The binder covered a surface of a SpoVT-AbrB domain-containing protein from Chloroflexota where strands meet helices and loops, and hydrophobic side chains lie among glutamates and glutamines. All structures and changes in binding described here were predicted, not measured.

Target sequence: MPQLEKGGKWVFGWSIVGVGGEIAIPPAAFSEYGFRVGSEVLFLRGSRRSGGLIIGLPERLAQSKISLQSRVIEQGCIEAGGRIKIPEIAGVNPGSRLLVVRGSRLALSFLAYGPIVEIAQNHPEIEIFV

Starting binder, a nanobody: EVQLQASGGGLVQAGGSLRLSCAASGRILIAGWYAWFRQAPGKEREFVTAIFWVDAETSYTDSVKGRFTISRDNAKNTVYLEMNSLKPEDTAVYYCATARAFSVRSLRRPELYKYWGQGTQVTVSS

Predicted starting complex, target first:
Amino acid sequence: MPQLEKGGKWVFGWSIVGVGGEIAIPPAAFSEYGFRVGSEVLFLRGSRRSGGLIIGLPERLAQSKISLQSRVIEQGCIEAGGRIKIPEIAGVNPGSRLLVVRGSRLALSFLAYGPIVEIAQNHPEIEIFV
Amino acid sequence: EVQLQASGGGLVQAGGSLRLSCAASGRILIAGWYAWFRQAPGKEREFVTAIFWVDAETSYTDSVKGRFTISRDNAKNTVYLEMNSLKPEDTAVYYCATARAFSVRSLRRPELYKYWGQGTQVTVSS
């Protein structure tokens, strides 16, 4: 998946939140971030500017200098098909479309709004995962 | 849910050392604080130290800084308390406890911890 603008974040695709609150992790992101079915992951609060949420492996996030106890909202387990149930505390409603981007080397971002989301809406070639 | 088992207490001379273990089983709270509290006879349960599981961030009450070290072993799902330079005033029943990170705004308040192990007795003789 391409960068939508020069120097911008890499876009993996859109993911639609299912009726049960689950979301699919795009296969390329799944591989890049080292996720496996059965992996325990941490959910981090999305930024004020983009909303959504952030997902990462505990061991990778522990490498960062970020204070995790102030950012973590829950833990979860990756299920069959690369799917994961989003915690209700994240405030992401079923049917929401989240833009999945490379946030950092350590964590995968699921953006609800913001400049890159606006740009992405003009790119029908971006794959949608359900 | 997560279950905790504290062990390693005993009788030790002042100036001695002891290592406590808190073994976790069931669904481990990787986004959780693991803490040691202690209760001396006739006193209220007090905070000793805590560790955040995922990044090993720690906090210590002043009276144990430099003498006690908290750590955790991911492979064994166990939290340890290394107690050095023990004093008679360290005599107490030691409890380990855990809580989810988003539920704990103050590490020192035992009522915020949802899961508790049985106590282990530490006695420091003069």

Numbering is sequential along each chain, not by an antibody scheme. Initially, the binder's CDR1 loop made backbone hydrogen bonds to target Gln75, while CDR2 lay against target Leu42, Pro58, Leu68 and Gln69. Binder Arg27 and Arg100 formed salt bridges with target Glu40 and Glu74, respectively. Each variant was built on, and compared with, the best design so far, called the template.

## Variant 1: positions 55 and 102

With p.Asp55Phe + p.Phe102Met, the binder's predicted hold on the target tightened. In CDR2, Asp55 had only grazed the surface, whereas Phe55 packed against target Leu42, Leu61, Ala62, Leu68, Gln69 and Val72. This largely hydrophobic patch plausibly suited a ring better than a carboxylate. In CDR3, Met102 replaced a loosely touching phenylalanine and made a backbone hydrogen bond to target Gln69, so either substitution could have contributed. Although binder Arg27 lost its salt bridge, both were carried forward.

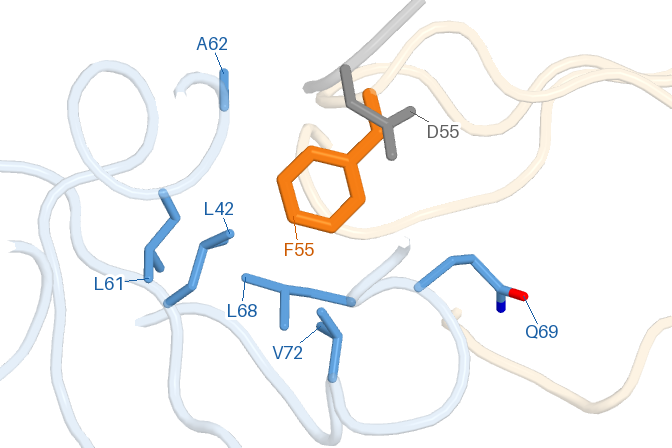
Binder p.Asp55Phe, old side chain gray and new orange, with target Leu42, Leu61, Ala62, Leu68, Gln69 and Val72 in blue. Here and below, any dashes link polar atoms that lie close in one sampled model; some don't hold up in repeat predictions, and the text doesn't count them.

## Variant 2: positions 55 and 104

Predicted binding after p.Phe55Ile + p.Val104Tyr was greatly reduced. The binder could not be placed reliably, leaving no new contacts to interpret. Isoleucine may have covered the hydrophobic patch less well than the ring, but a bulky tyrosine in CDR3, where Val104 had brushed target Gln69, could also have interfered. The template stayed.

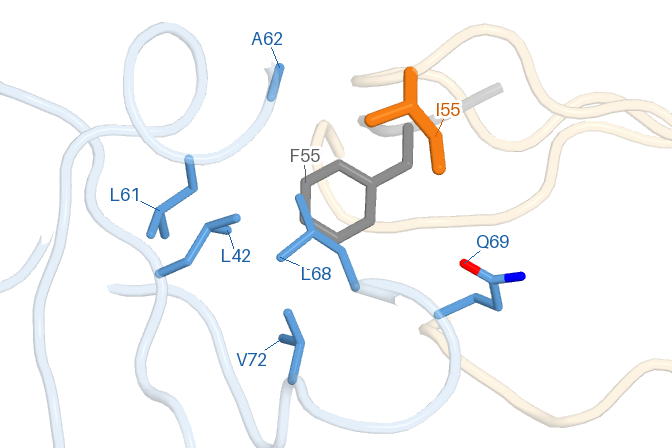
Binder p.Phe55Ile with target residues including Leu42, Leu61 and Leu68.

## Variant 3: position 54

With p.Val54Ala, the binder was expected to bind much more tightly. Val54 in CDR2 had rested on target Leu42 and Pro58; alanine only just reached Leu42. Lost contact does not itself explain a gain, but a smaller side chain may have let the neighbouring Phe55 settle better. This became the template.

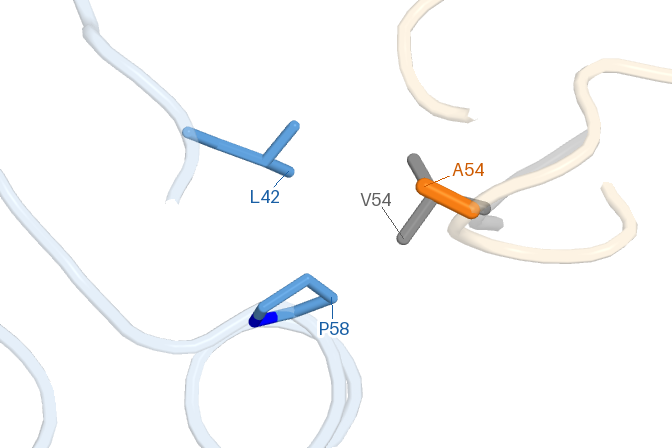
Binder p.Val54Ala with target Leu42 and Pro58.

## Variant 4: positions 29 and 52

With p.Leu29Gln + p.Phe52Tyr, the modelled hold loosened sharply. Position 29 in CDR1 skimmed target Gln75 before and after. In CDR2, Tyr52 kept phenylalanine's contact with target Gln69 but lost target Val72, as did binder Ala101. The added hydroxyl may have been unwelcome beside that nonpolar side chain, although its effect was not isolated. Neither substitution was kept.

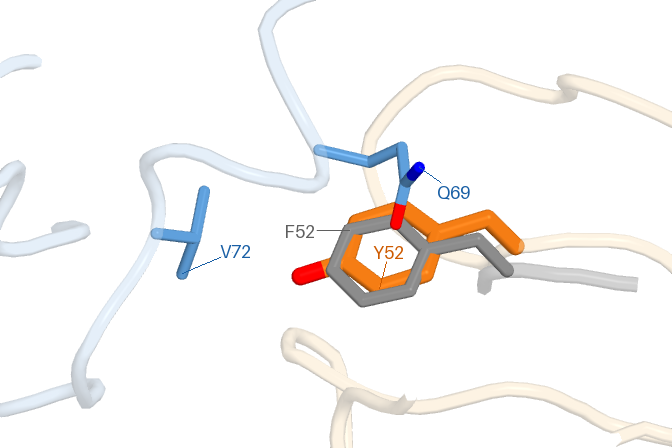
Binder p.Phe52Tyr with target Gln69 and Val72.

## Variant 5: position 54

Computed binding after p.Ala54Leu fell steeply. Where alanine had hardly touched target Leu42, leucine reached target Pro58 and Ala62. Other contacts appeared too, but binder Ile28 lost its backbone hydrogen bond to target Gln75, and binder Ile30 stopped packing against target Leu42 and Gln75. Bulk here apparently disturbed CDR1, consistent with alanine also outperforming valine. Ala54 remained.

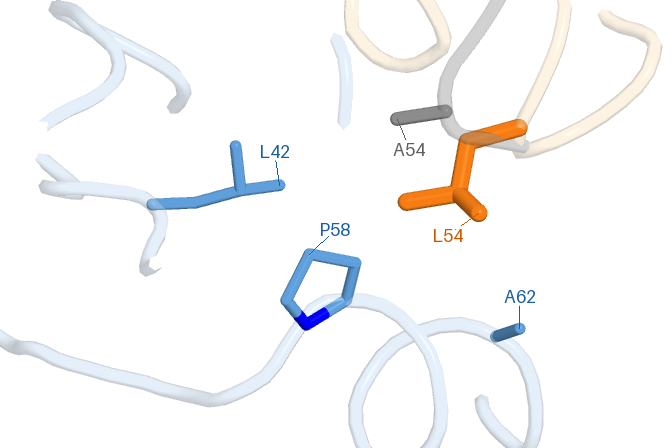
Binder p.Ala54Leu with target Leu42, Pro58 and Ala62.

## Variant 6: positions 31 and 100

With p.Ala31Phe + p.Arg100Leu, the binder was expected to bind far less tightly. No dependable arrangement of the complex emerged. Ala31 in CDR1 had sat against target Gln75 and bonded to it through the backbone, perhaps leaving no room for a ring. Leucine in CDR3 also could not reproduce the salt bridge from Arg100 to target Glu74. Both substitutions were dropped.

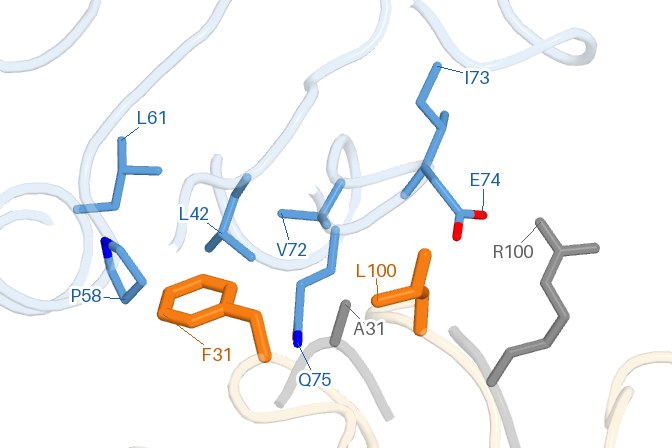
Binder p.Ala31Phe + p.Arg100Leu with target residues including Leu42, Glu74 and Gln75.

## Variant 7: position 52

With p.Phe52Leu, the predicted hold loosened greatly. Phe52 had lain against target Gln69 and Val72, and without it the binder's placement became uncertain. Since leucine is also hydrophobic, this single substitution suggested that the ring's size or flat shape mattered. The template kept Phe52.

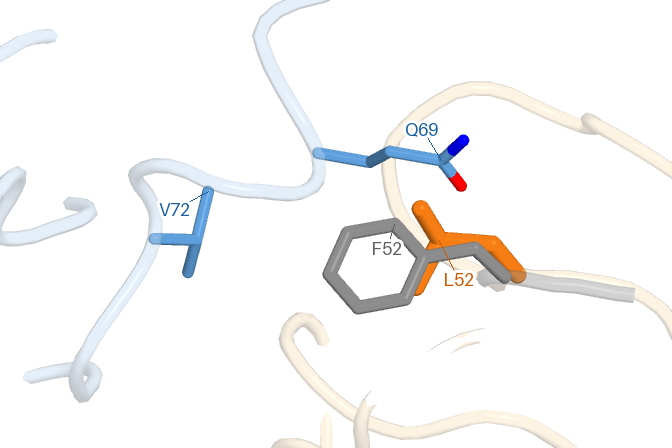
Binder p.Phe52Leu with target Gln69 and Val72.

## Variant 8: positions 29 and 30

Predicted binding after p.Leu29Pro + p.Ile30Leu was much reduced. Binder position 29 still made only glancing contact with target Gln75. Binder Leu30 preserved the packing and backbone hydrogen bond to that glutamine, but exchanged target Leu42 for Glu40. Losing a hydrophobic partner may have been costly, or proline may have strained CDR1. The template was unchanged.

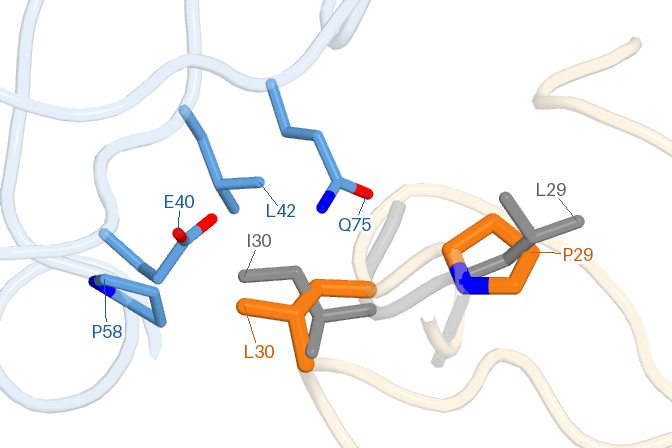
Binder p.Leu29Pro + p.Ile30Leu with target Glu40, Leu42, Pro58 and Gln75.

## Variant 9: positions 28 and 100

With p.Ile28Leu + p.Arg100Gly, the binder was expected to bind more tightly. Leu28 in CDR1 retained the backbone hydrogen bond to target Gln75, against which binder Arg27 now also packed. Gly100 made no lasting contact, so the salt bridge to target Glu74 was dispensable in this combination. The contacts did not clearly explain the gain or which substitution supplied it. Both entered the template.

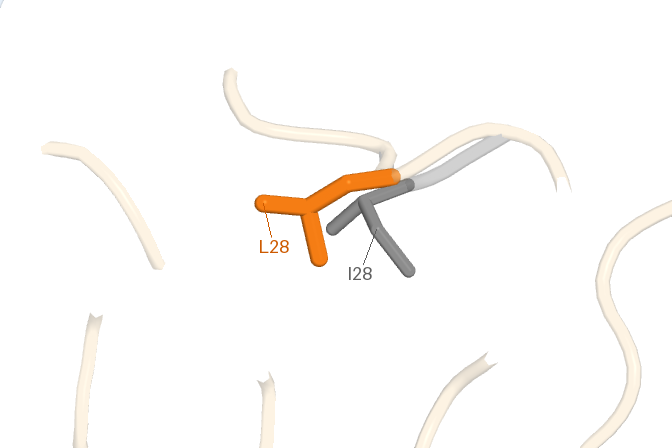
Binder p.Ile28Leu, with no target residue near enough to be drawn.

## Variant 10: positions 101 and 103

With p.Ala101Pro + p.Ser103His, the modelled hold tightened. In CDR3, Ala101 had packed against target Val72, and proline extended that contact to target Ile73. Neither residue at binder position 103 touched the target steadily. Packing was lost between binder Arg27 and target Gln75, and between binder Ala31 and target Glu74. Proline may have added nonpolar surface and stiffened the loop, though it was not tested alone. Both substitutions were carried forward.

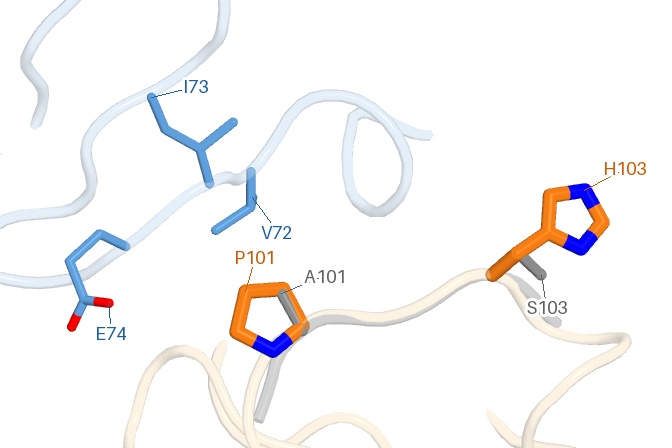
Binder p.Ala101Pro + p.Ser103His with target Val72, Ile73 and Glu74.

## Variant 11: positions 27 and 30

Computed binding after p.Arg27His + p.Ile30Leu dropped markedly. In the template, binder Arg27 had regained its salt bridge with target Glu40; histidine, shorter and mostly uncharged, merely brushed target Gln75. Binder Leu30 kept the backbone hydrogen bond and the contact with target Glu40, but no longer packed against target Leu42 or Gln75. Either loss could have mattered, and neither substitution was retained.

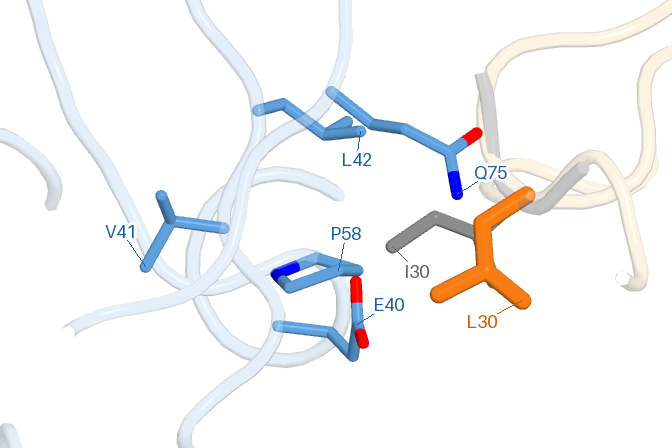
Binder p.Ile30Leu with target Glu40, Val41, Leu42, Pro58 and Gln75.

## Variant 12: positions 29 and 55

With p.Leu29Glu + p.Phe55Asn, much weaker binding was expected. The model gave no trustworthy placement. A small, polar asparagine probably matched poorly with the target leucines that binder Phe55 had covered. Binder Leu29 had scarcely met the target, but an effect of the new charge there could not be excluded. The template stood.

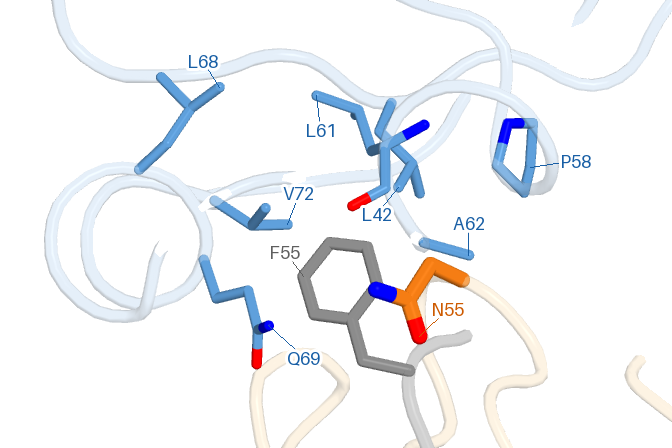
Binder p.Phe55Asn with target residues including Leu42, Leu61, Leu68 and Val72.

## Variant 13: positions 30 and 55

With p.Ile30Val + p.Phe55Tyr, the predicted hold loosened severely. Though chemically modest, the substitutions left the binding geometry unresolved. Valine shortened a side chain that had touched target Glu40, Leu42 and Gln75, while tyrosine added a hydroxyl that might be costly to bury in the hydrophobic patch. Both were discarded.

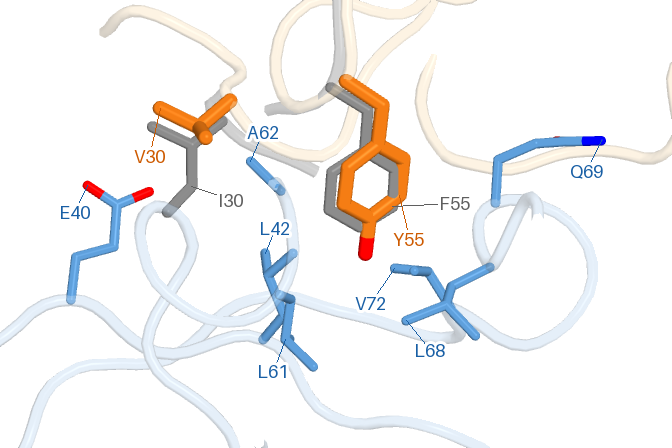
Binder p.Ile30Val + p.Phe55Tyr with target residues including Glu40, Leu42, Leu61 and Leu68.

## Variant 14: positions 27 and 55

Predicted binding after p.Arg27Tyr + p.Phe55Tyr was greatly reduced. Again the binder could not be positioned with confidence. Tyr27 lacked the charge to pair with target Glu40. The recurrence of Tyr55 with a different partner strengthened the suspicion against its hydroxyl, without proving it. The template did not change.

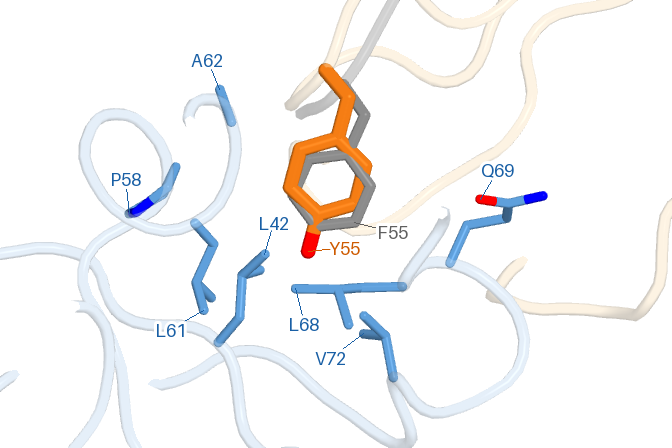
Binder p.Phe55Tyr with target residues including Leu42, Pro58, Leu61 and Val72.

## Variant 15: positions 33 and 52

With p.Trp33His + p.Phe52Leu, the binder was expected to bind far less tightly. His33 in CDR1 kept tryptophan's packing against target Gln69 and added a hydrogen bond to it, as did binder Glu57. However, binder Leu52 lost target Val72, binder Met102 lost its backbone bond to target Gln69, and binder Ala31 ceased packing against target Gln75. The new polar contacts apparently did not compensate, in keeping with the result for p.Phe52Leu alone. Neither substitution was kept.

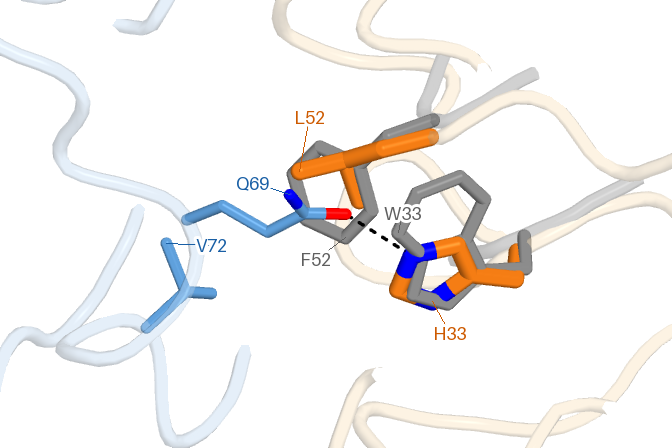
Binder p.Trp33His + p.Phe52Leu with target Gln69 and Val72.

## What the target wanted

The best design was variant 10, predicted to bind far better than the start. It carried p.Ile28Leu + p.Val54Ala + p.Asp55Phe + p.Arg100Gly + p.Ala101Pro + p.Phe102Met + p.Ser103His.

Final sequence: EVQLQASGGGLVQAGGSLRLSCAASGRLLIAGWYAWFRQAPGKEREFVTAIFWAFAETSYTDSVKGRFTISRDNAKNTVYLEMNSLKPEDTAVYYCATAGPMHVRSLRRPELYKYWGQGTQVTVSS

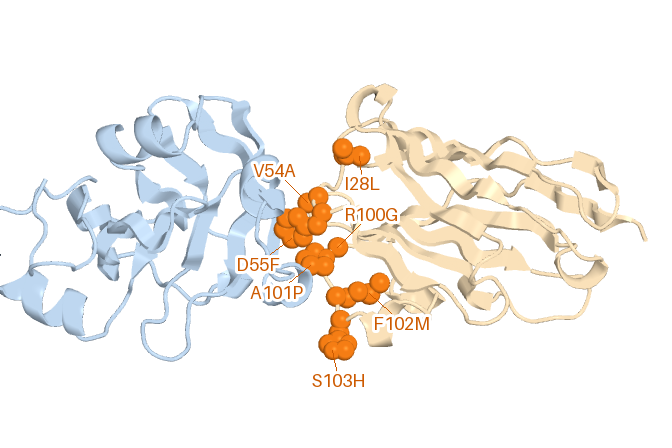
The whole final complex, target pale blue and binder pale orange, with side chains that differ from the start as orange spheres.

In CDR2, the predictions favored two nonpolar rings and a small residue between them: Phe55 on the patch around target Leu42, Leu61 and Leu68, Phe52 on target Gln69 and Val72, and alanine at 54. In CDR1, they favored designs with backbone hydrogen bonds from positions 28, 30 and 31 to target Gln75, isoleucine at 30 reaching target Leu42, Trp33 on target Gln69, and a positive Arg27 beside target Glu40. The favored CDR3 set Pro101 on target Val72 and Ile73 and bonded Met102 through the backbone to target Gln69, without a salt bridge to target Glu74.

The clearest predicted liabilities in the binder were bulk at 54 and leucine at 52, each tested alone. Paired substitutions also argued, less directly, against replacing Phe55, Ile30 or Arg27, adding a hydroxyl at 52, or enlarging Ala31.